# Exploring a minibinder for a PilT domain protein

The target is a PilT domain protein: MNAFPVVIDTNVILSGLRFRNGFSFTLLKQIPEKLFTMCISVPLILEYETVLTKHMKQTGLTKEDIGDFIDYTCCVGRRTEIFYLWRPVLKDPFDDHVLELAVASGSRYIISFNKKDFSPARSFGIGVVSPKEFLQSKEEIE

The starting binder is: MLKKLSKEETAELKKIKRKKIRELIKQGKSEDEEVKNIFKELLEYIHYRPDGDIDVNVYYDKETNRLEFIPLTEEEKKEKQ

Here is the predicted structure of the unmutated complex.
């Protein structure tokens, strides 16, 4: 069975590490199970680290917790080098690197809470889904 | 057989598991089942706060060297209140 290649937006990572009883946490627990392929890039990993560090007080995360997560995802994620020159495409250009990764990696989905932020993904054949939608409807979303 | 862990035992085992996964990753063994299991356990640990409102007991299975985070029964929840 082919694992779906996906890009996981940073706010989904934060939600999964913040709230035990959500679909984001369930999604993170599946990373080792290879039920999907987690696609990563240097900008995305740096964003994960920055955002998780910024929210340590809200979440109770320690530097060691963040390190454990980042180290593991760097080891098991499918790394994509992003080559030059996309004009800003998204309403928030700081999110352009997420779309660029999704296109360059051949990802099926961007998993995010902010579907409006990634509406141009449709023109590249990339679905934008919440963690709940991804987990509940994987076969039906294809 | 599962052994219920105290808060102190749970905290100490977290430190041991963290050290172990770091060593295995450094050895290039990130695909080992032990690494996968420890990662999932450490995710559960992020939400386990001994001074917080946590609805799980933590058990250790000596035969598998795995932790289980098992929700409190309704009876246990009532006793906690």
């Amino acid at each position: 069975m082919n694992a779906f290649p996906v890009v996981i937006d940073t706010n989904v990572i934060l939600s999964g590490l913040r709230f035990r009883n959500g679909f984001s946490f369930t999604l993170l627990k599946q990373i080792p199970e290879k039920l999907f392929t987690m696609c990563i890039s240097v900008p995305l990993i740096l964003e994960y680290e920055t955002v998780l560090t910024k929210h340590m007080k809200q979440t109770g995360l320690t530097k060691e917790d963040i390190g454990d997560f980042i180290d593991y995802t760097c080891c098991v994620g499918r790394r994509t080098e992003i080559f030059y020159l996309w004009r800003p495409v998204l309403k928030d250009p700081f999110d352009d690197h997420v779309l660029e990764l999704a296109v360059a990696s051949g990802s099926r989905y961007i998993i995010s809470f902010n579907k409006k932020d990634f509406s141009p993904a449709r023109s590249f054949g990339i679905g934008v889904v919440s963690p709940k939608e991804f987990l509940q409807s994987k076969e039906e979303i294809e | 057989m599962l052994k219920k862990l105290s808060k102190e035992e749970t905290a100490e085992l977290k430190k041991i598991k963290r050290k172990k996964i770091r060593e295995l990753i450094k050895q290039g063994k990130s695909e080992d089942e032990e690494v996968k299991n420890i990662f999932k356990e450490l995710l559960e640990y992020i939400h386990y706060r001994p001074d917080g409102d946590i609805d799980v007991n933590v058990y250790y299975d000596k035969e598998t060297n795995r932790l289980e985070f098992i929700p409190l029964t309704e009876e246990e929840k009532k006793e906690k209140q």

All structures and outcomes here are computed predictions, not laboratory measurements.

## E to K at position 31 and H to E at position 47

Might these mutations together make a weaker binder? Yes, predicted binding is weaker, so the starting design remains the current lead.

Binder H47, on the second helix, lies against target L17 through R20 and F25, and hydrogen-bonds to the G16 backbone. Glutamate keeps only F25 and pairs with target K29. Meanwhile, binder position 31 loses its salt bridge to target K34, and the binder shifts. Either mutation could be responsible.

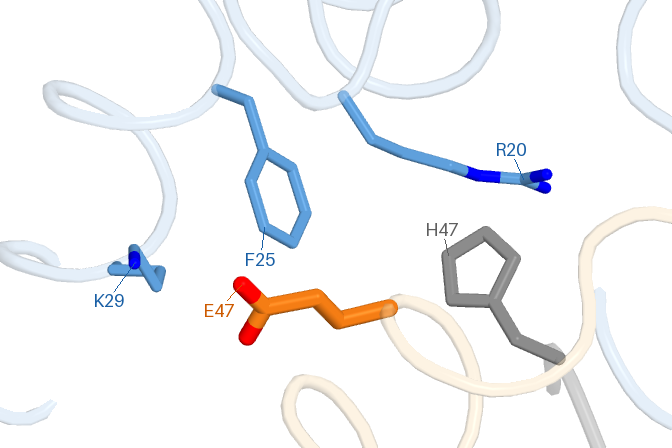
H to E at position 47 near target R20, F25 and K29, with the old binder overlaid on the new pose, the old side chain gray, the new orange and target residues blue. Here and below, any dashes link polar atoms that lie close in one sampled model; a bond that most other predictions lack is treated as absent in the text.

## L to S at position 43

If this were the only difference from the current lead, would binding remain the same? No, it is predicted to fall sharply.

Binder L43, on the second helix, nestles against target F25, L28 and K29. With serine, the binder cannot be placed reliably. A small polar side chain probably cannot replace leucine's hydrophobic packing.

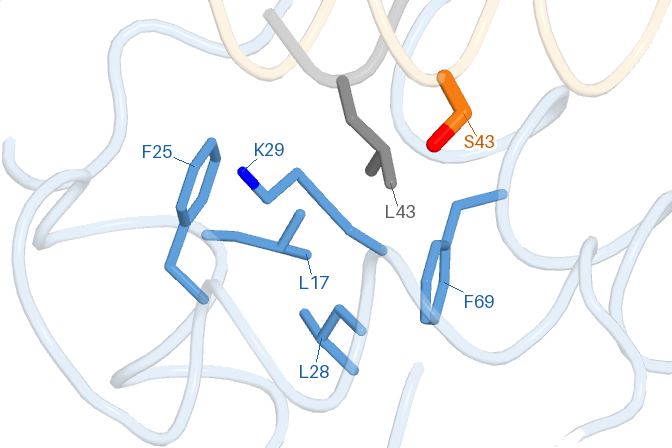
L to S at position 43, with target F25, L28 and K29.

## R to A at position 22 and L to E at position 43

Do these mutations affect binding? They seem to: modelled binding weakens greatly.

Alanine removes the salt bridge from binder R22, on the first helix, to target D68, while glutamate puts charge where leucine meets target F25 and L28. No dependable bound arrangement emerges. Burying a charge is a plausible cause, but neither mutation is tested alone.

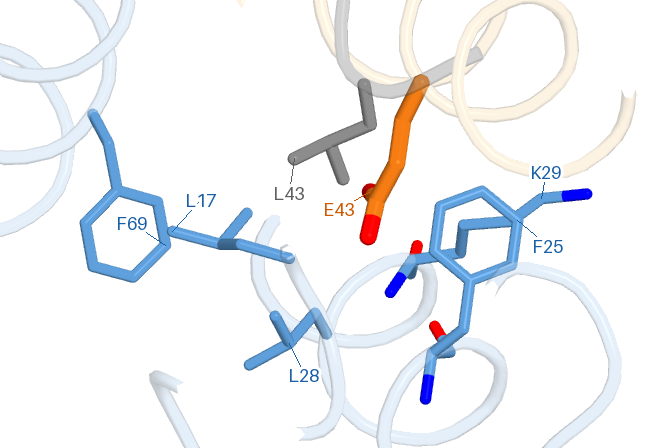
L to E at position 43, overlaid on the earlier pose beside target F25, L28 and K29.

## E to K at position 44

Is it correct to say that this mutant outperforms the current lead? No, it is predicted to underperform badly.

Binder E44 forms salt bridges with target R20 and K29 and touches F25. Lysine brings a positive charge to this positive patch, and repulsion may explain why the mutant has no convincing placement.

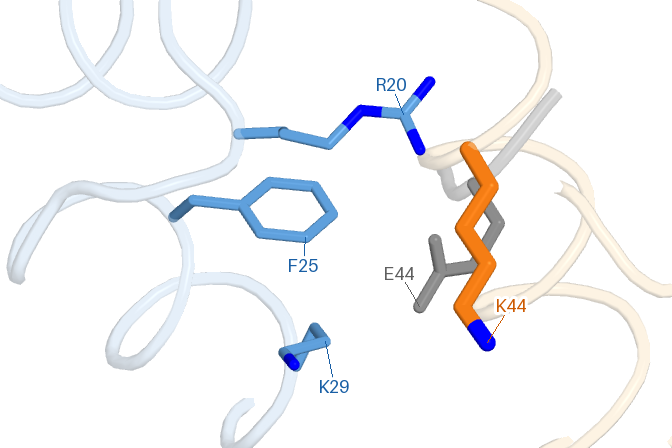
E to K at position 44, with target R20, F25 and K29.

## K to G at position 36 and H to S at position 47

Does this mutant represent an improvement? No, a predicted regression.

Binder K36 rests on target P32, which glycine only grazes. Serine keeps just target R20 from histidine's broad footprint. New salt bridges to target E64 appear, but binder R49 loses its hydrogen bond to the target T59 backbone. Reduced packing and glycine's tendency to loosen helices could both contribute.

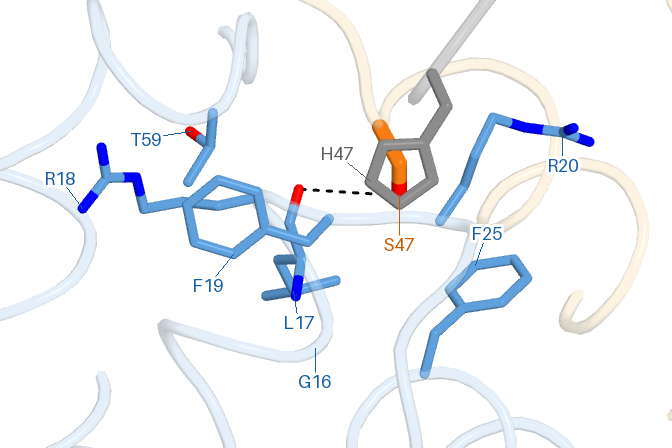
H to S at position 47, with target G16 through R20 and F25.

## I to W at position 25

How would you characterise this mutation's impact on the bound state? The modelled complex is destabilised.

Binder I25, on the first helix, touches target C75, and tryptophan also reaches D68, D71 and Y72. Elsewhere, a salt bridge to target D71 forms and the hydrogen bond to target T59 disappears. These contacts do not clearly explain the decline.

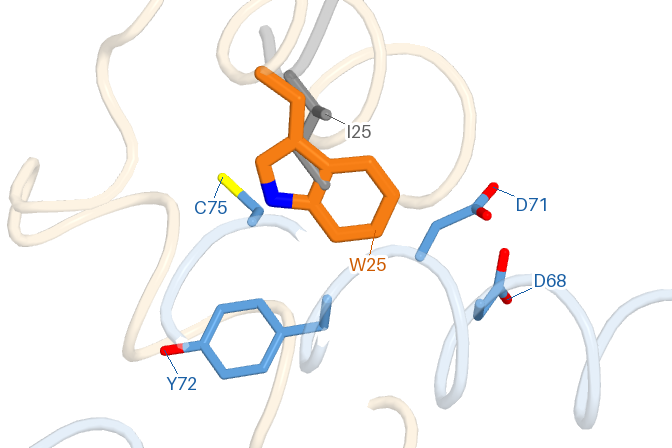
I to W at position 25, with target D68, D71, Y72 and C75.

## R to L at position 18

Could you tell me whether this mutation makes a weaker binder? Yes, a far weaker one in the prediction.

Binder R18, on the first helix, lies along target E64 and forms salt bridges with D65 and D68. Leucine cannot complement those acids, which probably explains why the binder's placement becomes uncertain.

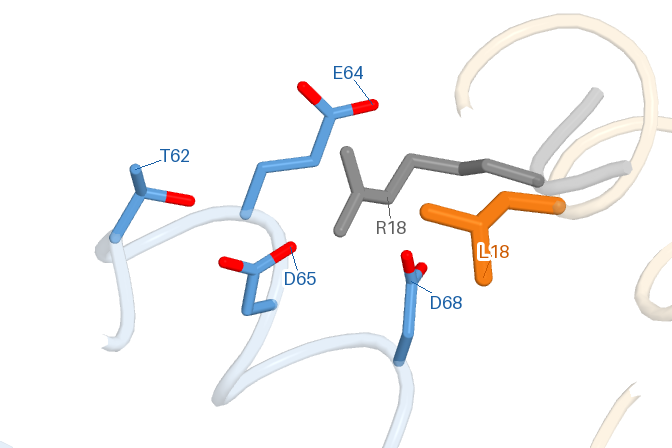
R to L at position 18, with target E64, D65 and D68.

## H to F at position 47

With only this difference, would binding remain the same? No, it is predicted to increase, and this mutant becomes the current lead.

Phenylalanine gives up the hydrogen bond to target G16 but retains the contacts with L17 through R20 and F25. This suggests that a hydrophobic ring is worth more here than that bond.

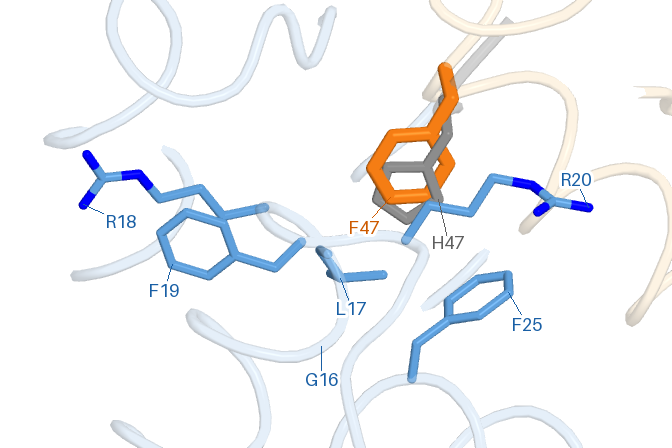
H to F at position 47, with target G16 through R20 and F25.

## E to D at position 44

Can you tell whether this mutation affects binding? It doesn't appear to in the prediction, so the current lead keeps E44.

The shorter aspartate loses contact with target F25 but still pairs with R20 and K29. Alongside the lysine result, this suggests that charge matters more than length.

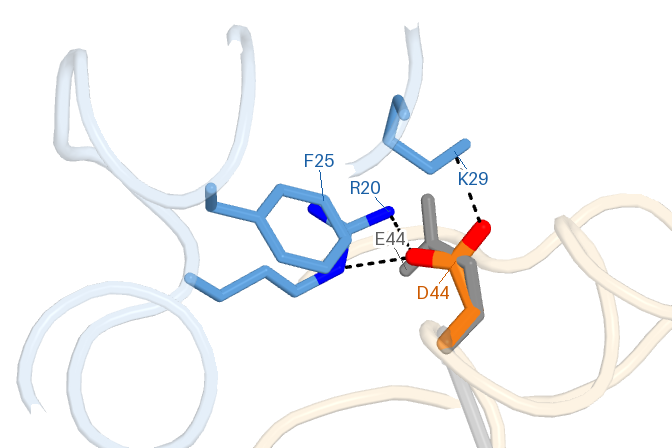
E to D at position 44, with target R20, F25 and K29.

## R to L at position 18 and S to P at position 30

Is it fair to say that this mutant outperforms the current lead? No, its computed binding is much poorer.

Leucine touches target D68 but forfeits arginine's salt bridges, while proline, in a binder loop, settles against target C75. Binder L42, I46 and F47 also lose contacts. The earlier single mutation points to leucine, though proline may contribute.

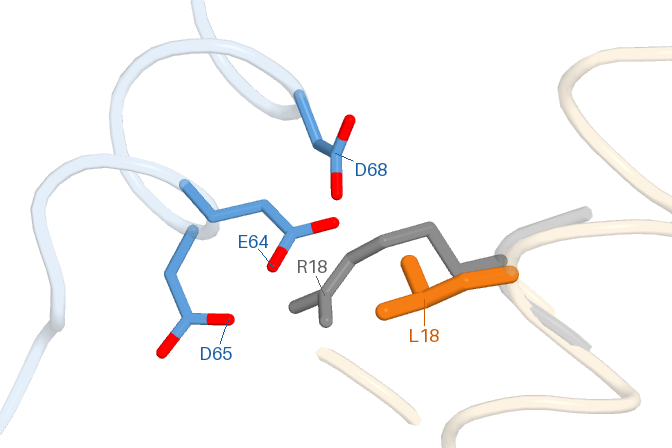
R to L at position 18, with target E64, D65 and D68.

## F to I at position 39

Does this mutation improve binding? No, it brings a large predicted regression.

Binder F39, on the second helix, spans target P32, F69 and Y72. Isoleucine meets Y72 and C75 instead, the binder shifts, and its R22 loses the salt bridge to target D68. The ring's shape and reach seem to matter beyond hydrophobicity alone.

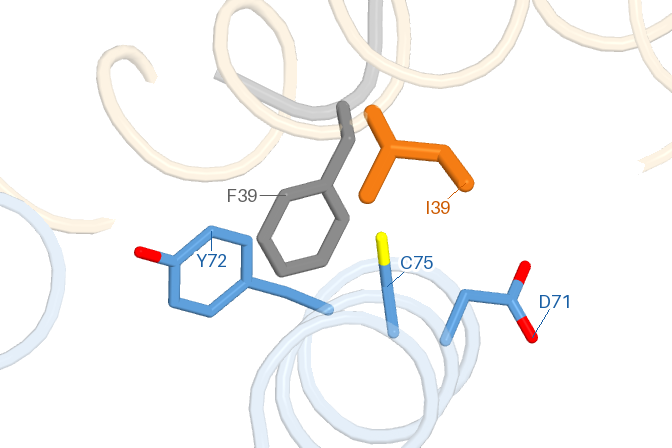
F to I at position 39 near target D71, Y72 and C75, with the old binder overlaid on the new pose.

## S to A at position 30 and V to L at position 56

What is the impact of these mutations on the bound state? It is predicted to be stabilised, and both join F47 in the current lead.

Alanine, like serine, only brushes target Y72, C75 and V76. Leucine, on the binder's first strand, rests against target R20 as valine does. The contacts leave the gain unexplained, and neither mutation can take sole credit.

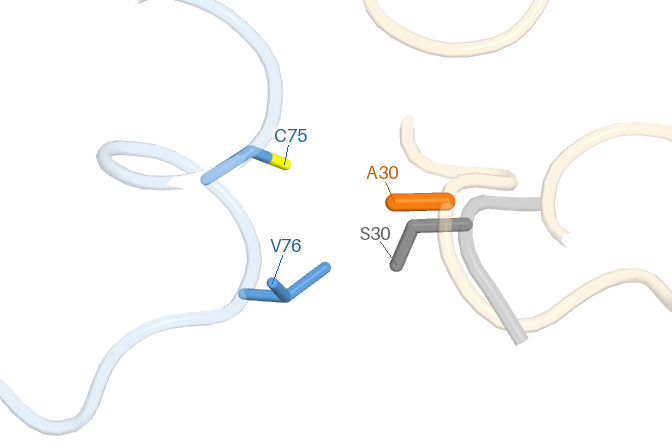
S to A at position 30, with target C75 and V76.

## E to D at position 44, alongside A30 and L56

Might aspartate make a weaker binder in this setting? Not weaker, just about equivalent in the prediction, and E44 stays.

Again the salt bridges to target R20 and K29 survive while the F25 contact goes. Binder K40 also picks up target P32, without evident benefit.

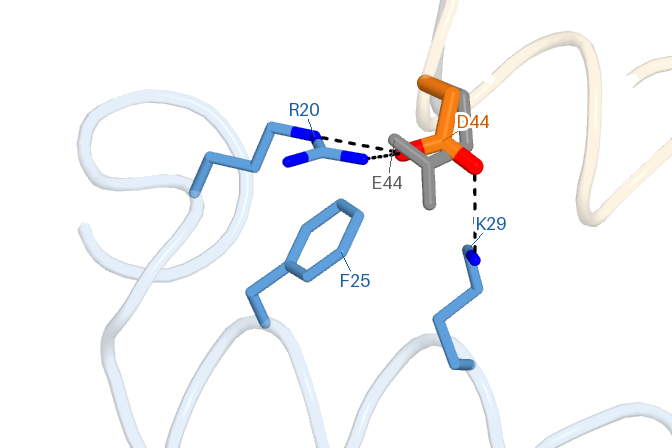
E to D at position 44, with target R20, F25 and K29.

## R to L at position 18 and P to R at position 50

If these were the only differences, would binding remain the same? No, it is expected to drop steeply.

Binder P50, in a loop, has no consistent partner, whereas arginine there hydrogen-bonds to the backbone of target L17, R18 and T59. However, binder L18 hardly reaches the acidic patch, and binder K14 loses its salt bridge to target D65. The new bonds apparently cannot offset the lost charge pairing.

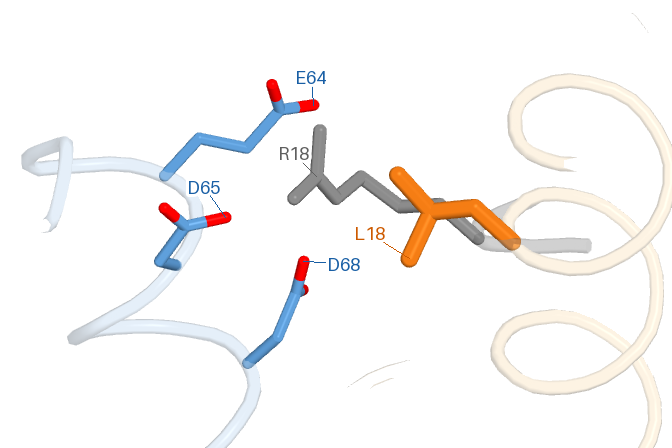
R to L at position 18, with target E64, D65 and D68.

## V to L at position 35

Does this mutation affect how well the binder holds the target? Apparently not: predicted binding is about the same, so V35 stays.

Both side chains lean on target Y72 from the second helix. Elsewhere, contacts with target D71 and P32 appear, while binder L42 loses target D68. The site seems to tolerate a slightly larger hydrophobic residue.

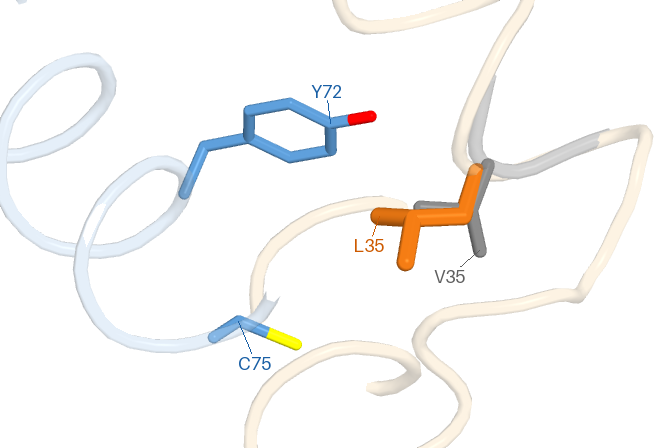
V to L at position 35, with target Y72 and C75.

## L to F at position 42

Is it correct that this mutant outperforms the current lead? No, it is predicted to fall far short.

Binder L42 touches target D68, whereas phenylalanine meets D65 and F69. Binder R18 and I46 lose packing against target D68 and D65, respectively, suggesting that the bulkier ring disturbs its neighbours.

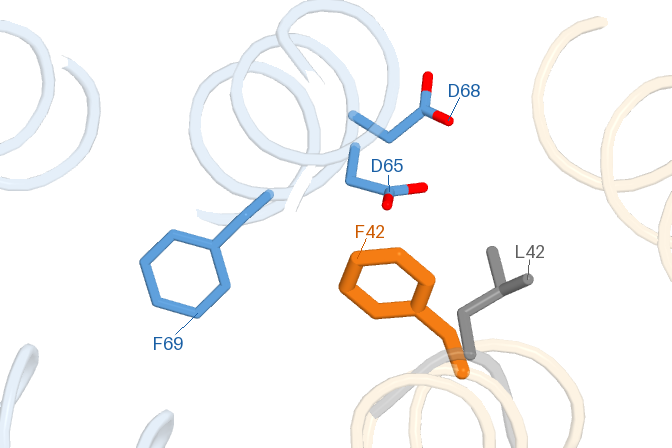
L to F at position 42, with target D65, D68 and F69.

## What this target wants from a binder

The best design overall is: MLKKLSKEETAELKKIKRKKIRELIKQGKAEDEEVKNIFKELLEYIFYRPDGDIDLNVYYDKETNRLEFIPLTEEEKKEKQ

It carries S to A at position 30, H to F at position 47 and V to L at position 56. Its interface is modelled with confidence, and its predicted binding is far better than the starting design's.

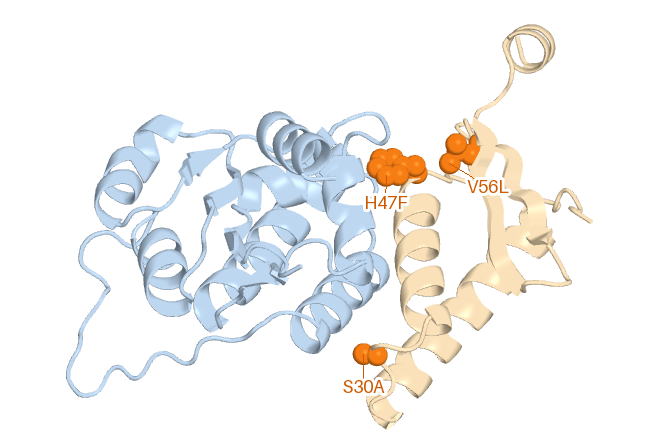
The final complex, with the target pale blue, the binder pale orange and the mutated side chains A30, F47 and L56 as orange spheres.

The predictions favor a hydrophobic face on the binder's second helix: an aromatic ring at position 39 against target P32, F69 and Y72, leucine at 43 against target F25 and L28, and phenylalanine at 47 against target L17 through R20 and F25. Around that face, they favor complementary charges, with arginine at 18 for target D65 and D68, and either acidic residue at 44 for target R20 and K29. Binder A30 and L56 are favored as a pair, while position 35 accepts valine or leucine.

The same predictions argue against serine or glutamate at 43, isoleucine at 39, leucine at 18 and a positive charge at 44. They also discourage bulky aromatic rings at 25 and 42, even though those rings touch more of the target.